The site considered here, on a rubrerythrin diiron-binding domain-containing protein from Bacillota, is a helical surface where nonpolar side chains lie among charges of both signs. A binder must cover the nonpolar groups without stranding the charged ones away from water or a partner.

Target sequence: MAVGGIEVPWEYDELVRLTRQALQDEREAAAFYDQLLRQVYRYDTVQALAQARHDERIHVMLLEDILRELTGMEPPPAGEVRPPVYGTVEEALRVALADEKEAIAFYERLAKMAITPAMRRTFLRIREDEILHATLLEALLRPDPPWMQNE

The starting design is a 90-residue minibinder that meets the target through its second and third helices: MEELKKILEEDLKEIEENKEEIKKLYKKIDPEILYEMAYPYYYDIADELLEINYEKAKEILYENEEKKKEFKAKVMPYAVLKYLLRKVKQ

All structures and outcomes below are computed, and none has been confirmed by experiment. Each candidate is built from, and compared with, the best design so far, called the current lead.

## Candidate 1: positions 39 and 46

The binder with Tyr39 to Phe and Ala46 to Pro is predicted to underperform the starting design by far. Tyr39 rests against target Gln47 and Ala46 only grazes target His54, while the mutant has no reliable docked structure. Proline may disrupt helix 2, although neither mutation is tested alone.

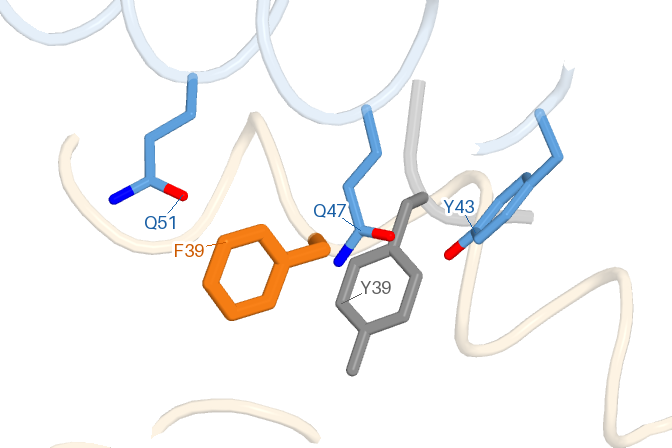
Tyr39 to Phe near target Tyr43, Gln47 and Gln51, with the old side chain gray, the new one orange and target residues blue. These views use one predicted model apiece and draw its polar contacts as dashes; the text counts only contacts that most of the models share.

## Candidate 2: position 43

Tyr43 to Gln likely disfavors complex formation, and strongly. The binder's ring lies across target Ala50, Gln51 and His54, and without it no convincing complex emerges. A flexible amide presumably cannot replace that broad, flat surface.

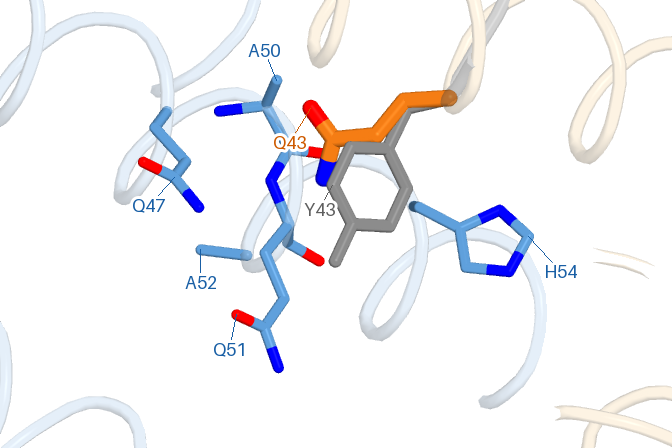
Tyr43 to Gln, overlaid on the earlier pose, with target Ala50, Gln51 and His54.

## Candidate 3: position 54

For Tyr54 to Lys, the model expects binding to rise. The tyrosine, in helix 3, packs against target Met61 and hydrogen-bonds to target Asp65. Lysine keeps the Met61 contact and forms a salt bridge with target Glu64. Binder Lys58 also gains contact with Met61 and pairs with Asp65, although binder Tyr62 loses its hydrogen bond to target Asp129. Positive charge appears to suit this acidic patch, and the candidate becomes the current lead.

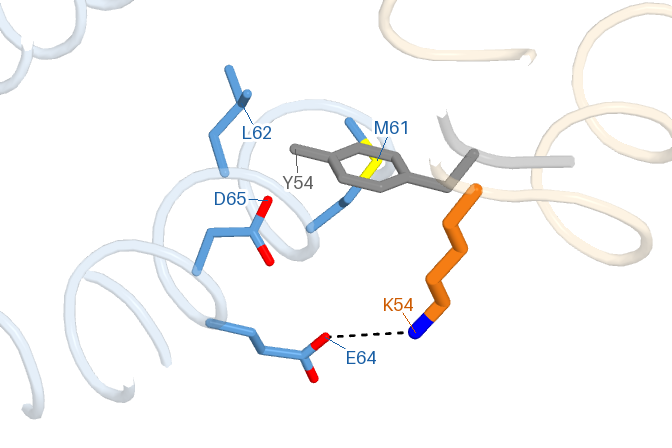
Tyr54 to Lys beside target Met61, Glu64 and Asp65.

## Candidate 4: positions 40 and 44

Against the target, Pro40 to Tyr with Asp44 to Glu makes for a better predicted binder. Proline touches target Val46, whereas tyrosine also reaches target Leu37. Glu44 retains the salt bridge to target Arg53. Wider nonpolar coverage may explain the gain, but the mutations are not separated. Both are carried forward, even though binder Lys54 now lies near the like charge of target Arg68.

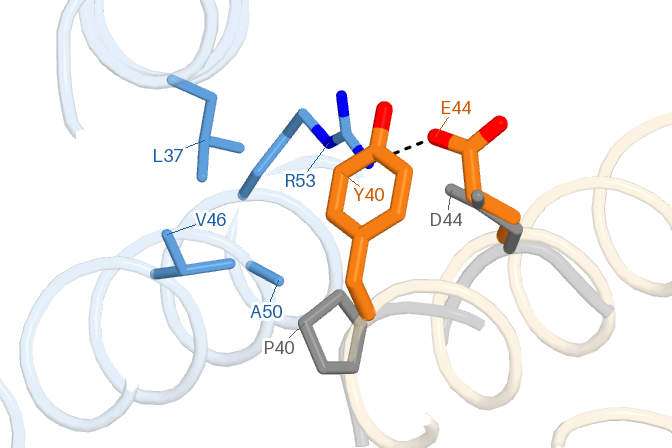
Pro40 to Tyr and Asp44 to Glu with target Leu37, Val46 and Arg53.

## Candidate 5: positions 46, 54, 55 and 58

In terms of predicted binding, combining Ala46 to Val, Lys54 to Asp, Glu55 to Leu and Lys58 to Arg is a large step backward, and no dependable pose results. Leucine removes an acid that sits near target Asp65, but Asp54 brings another to the same patch. That reversal is a plausible cause, as is disturbing the fit of Lys58 against target Met61, Leu62 and Asp65.

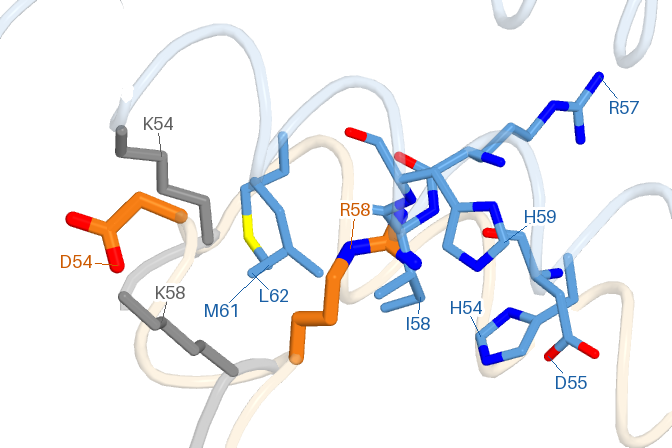
Lys58 to Arg and Lys54 to Asp, overlaid on the earlier pose, near target Ile58, Met61 and Leu62.

## Candidate 6: positions 39 and 43

Following Tyr39 to His and Tyr43 to His, the target is expected to be bound far less well than by the current lead. The complex cannot be placed with confidence. Smaller, more polar rings may cover target Gln47, Ala50, Gln51 and His54 poorly, echoing the result with glutamine at binder position 43.

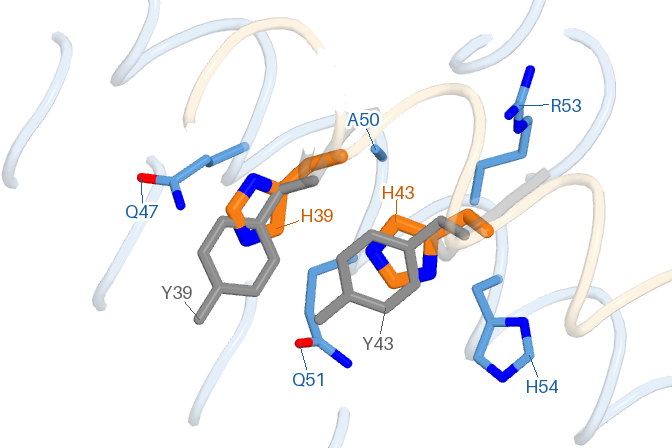
Tyr43 to His and Tyr39 to His facing target Gln47, Ala50, Gln51 and His54.

## Candidate 7: position 51

The binder with Glu51 to Asp is predicted to underperform the current lead. Glu51 has no stable partner, whereas aspartate forms a salt bridge with target Arg57, against which binder Asp47 now also packs. These added contacts do not explain the decline, and an extra salt bridge is evidently no guarantee of improvement.

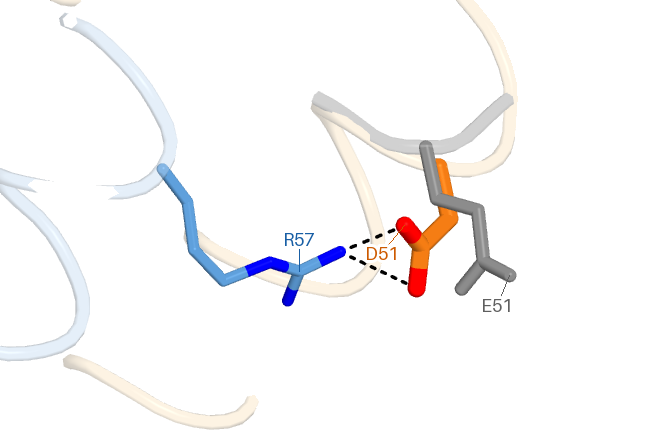
Glu51 to Asp beside target Arg57.

## Candidate 8: position 47

Asp47 to Glu likely disfavors complex formation to a large degree. The aspartate pairs with target Arg53 and Arg57, and both packs against and hydrogen-bonds to target His54. Glutamate has the same charge yet yields no credible pose, suggesting that one more methylene pushes the carboxylate out of register.

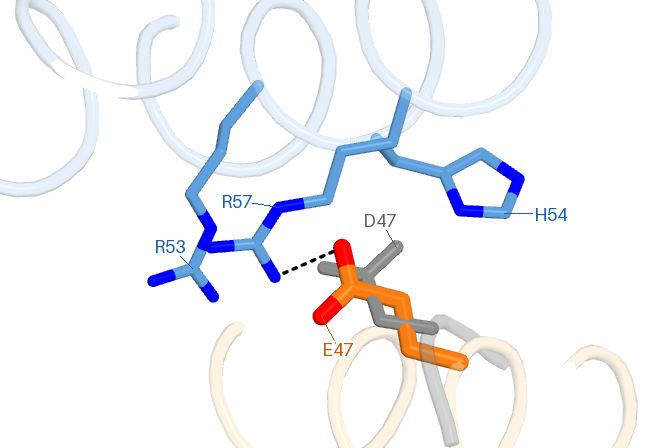
Asp47 to Glu among target Arg53, His54 and Arg57.

## Candidate 9: positions 39, 50, 55 and 58

For Tyr39 to Trp, Leu50 to Glu, Glu55 to Phe and Lys58 to Val together, the model expects binding to fall sharply, and it settles on no pose. Glu50 puts a charge where leucine packs against target Arg57, Ile58 and Met61, while Val58 cannot pair with target Asp65. Either could be costly, as could the new rings.

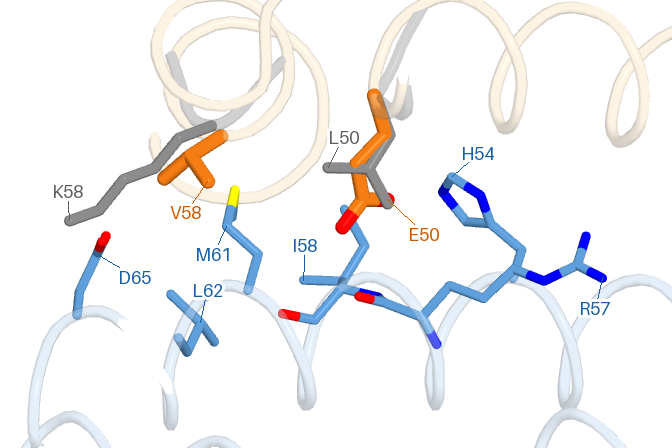
Leu50 to Glu and Lys58 to Val, overlaid on the earlier pose, with target Arg57, Ile58, Met61 and Asp65.

## Candidate 10: positions 43 and 54

Against the target, Tyr43 to Gln with Lys54 to Phe makes for a far worse predicted binder, whose placement is uncertain. Gln43 has the same effect alone in the starting design, so this says little about phenylalanine beside target Met61.

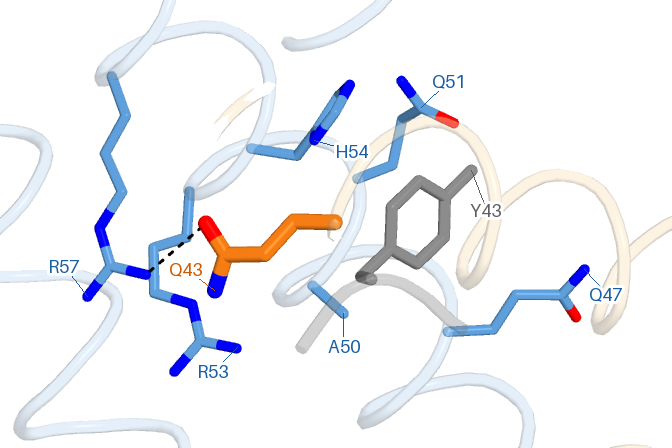
Tyr43 to Gln near target Ala50, Gln51 and His54.

## Candidate 11: positions 46, 54, 64 and 85

In terms of modelled binding, the set of Ala46 to Leu, Lys54 to Glu, Asn64 to Asp and Leu85 to Ile is a major setback, with no trustworthy complex. Binder Asn64, in a loop, and Leu85, in helix 4, have no lasting target contacts. Suspicion falls more on an acid near target Glu64 and Asp65, or added bulk near target His54.

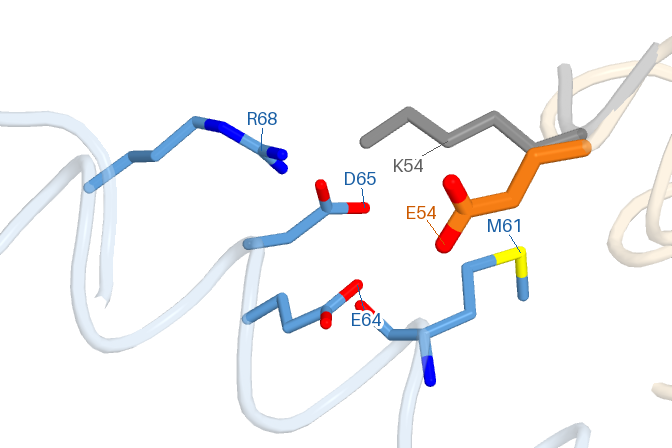
Lys54 to Glu, overlaid on the earlier pose, with target Met61, Glu64, Asp65 and Arg68.

## Candidate 12: position 43

Following Tyr43 to Phe, the target is predicted to be bound about as well as by the current lead. Phenylalanine preserves the packing against target Ala50, Gln51 and His54, implying that the ring matters and the hydroxyl is dispensable. The lead keeps its tyrosine.

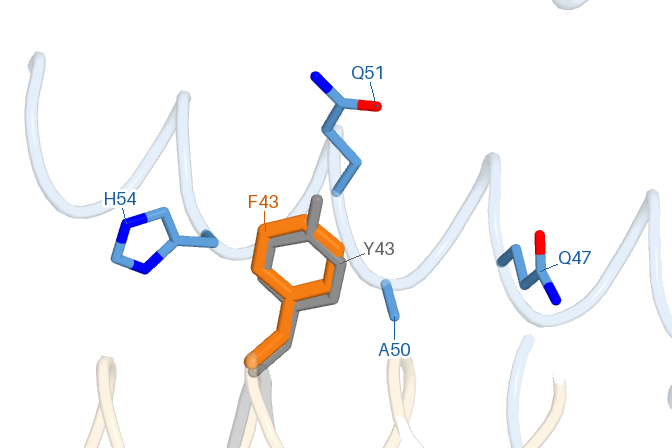
Tyr43 to Phe against target Ala50, Gln51 and His54.

## Candidate 13: positions 12, 40, 50 and 90

The binder with Leu12 to Ala, Tyr40 to Leu, Leu50 to Phe and Gln90 to Glu is expected to fall well short of the current lead. Positions 12 and 90 make no steady target contact. Leu40 keeps target Val46 but loses target Leu37, and Phe50 trades target Arg57 for His54. Binder Glu44 and Asp47 both lose target Arg53, and Asp47 stops packing against His54. The larger ring may crowd this polar network, and new packing by binder Ile33 and Met37 does not appear to compensate.

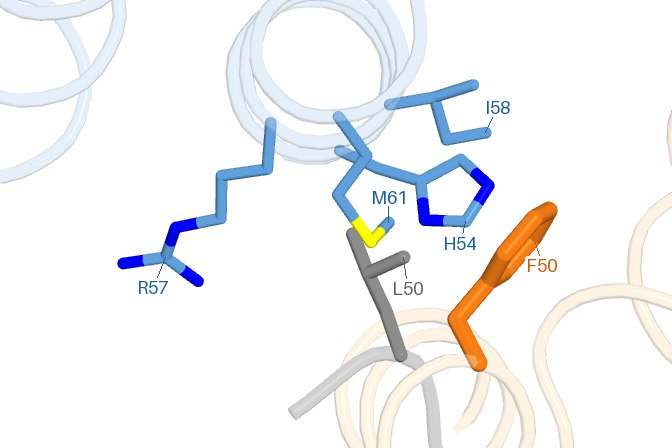
Leu50 to Phe among target His54, Arg57, Ile58 and Met61.

## Candidate 14: positions 39, 40, 43 and 50

Together, Tyr39 to Phe, Tyr40 to Asp, Tyr43 to Phe and Leu50 to Phe likely disfavor complex formation severely, leaving no well-defined pose. Since Phe43 is tolerated alone, the others are more probable causes. Asp40 in particular sets a charge against nonpolar target Leu37 and Val46.

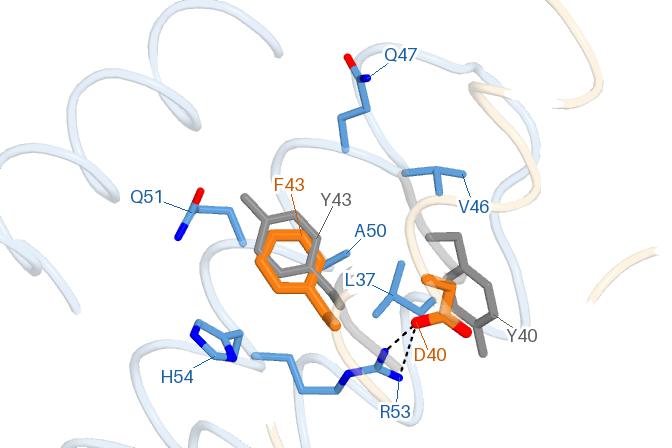
Tyr43 to Phe and Tyr40 to Asp with target Leu37, Val46, Ala50 and His54.

## Candidate 15: position 54

For Lys54 to Val, the model expects binding to drop steeply. Valine still touches target Met61 and removes the like charge near target Arg68, but binder Lys58 loses its Met61 contact. A short, branched side chain probably cannot reach the target's acids as lysine and tyrosine can.

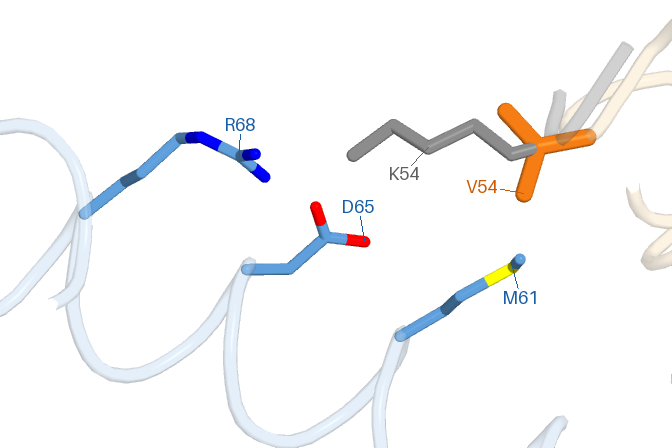
Lys54 to Val near target Met61, Asp65 and Arg68.

## Candidate 16: positions 37, 39, 55 and 83

Against the target, the combination of Met37 to Leu, Tyr39 to Glu, Glu55 to Lys and Tyr83 to Phe makes for a better predicted binder. Leu37 and Glu39 maintain packing against target Tyr43 and Gln47, respectively, while position 83 stays out of contact. Lys55 gains no partner but removes the like charge near target Asp65. Binder Tyr40 gains target Ala50, binder Leu61 meets target Ile58, and binder Lys54 no longer sits near target Arg68. Reduced repulsion may contribute, though no mutation can be credited alone. All four are retained.

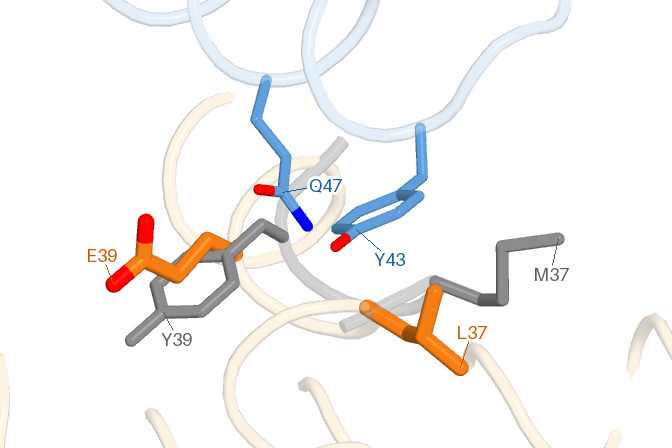
Met37 to Leu and Tyr39 to Glu beside target Tyr43 and Gln47.

## What the predictions favor

Candidate 16, which inherits the mutations of candidates 3 and 4, is the best design overall. It is predicted to bind far better than the start, with a confidently modelled interface.

Final sequence: MEELKKILEEDLKEIEENKEEIKKLYKKIDPEILYELAEYYYYEIADELLEINKKKAKEILYENEEKKKEFKAKVMPYAVLKFLLRKVKQ

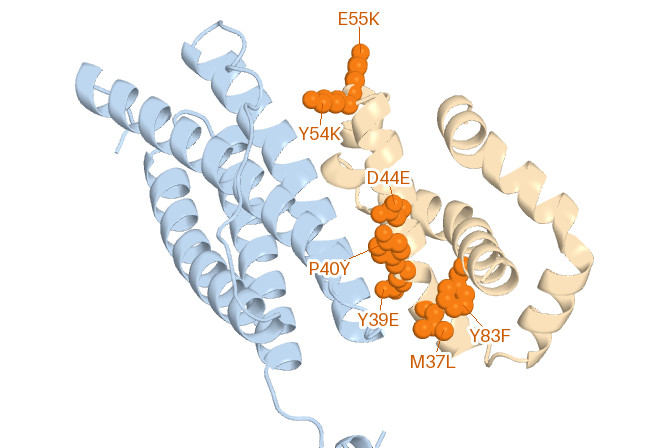
The final complex, with the target pale blue, the binder pale orange and side chains that differ from the start as orange spheres.

On binder helix 2, the predictions favor tyrosine or phenylalanine at position 43, over target Ala50, Gln51 and His54, and aspartate at 47, among target Arg53, His54 and Arg57. With less direct evidence, they favor tyrosine at 40 by target Val46 and Ala50, an acid at 44 for target Arg53, and leucine at 50 against target Ile58 and Met61. Position 39 need not be aromatic.

On helix 3, the best design presents Lys54 to target Glu64 and Lys58 to target Asp65, with no acid at 55. Binder Tyr62, never varied, packs against target Leu62 and Arg125.

The clearest substitutions to avoid are glutamine at 43, glutamate at 47, valine at 54 and, less severely, aspartate at 51. Larger residues or proline at 46, replacements for Leu50 and acids at 54 fare poorly only alongside other mutations, so they remain suspect rather than excluded.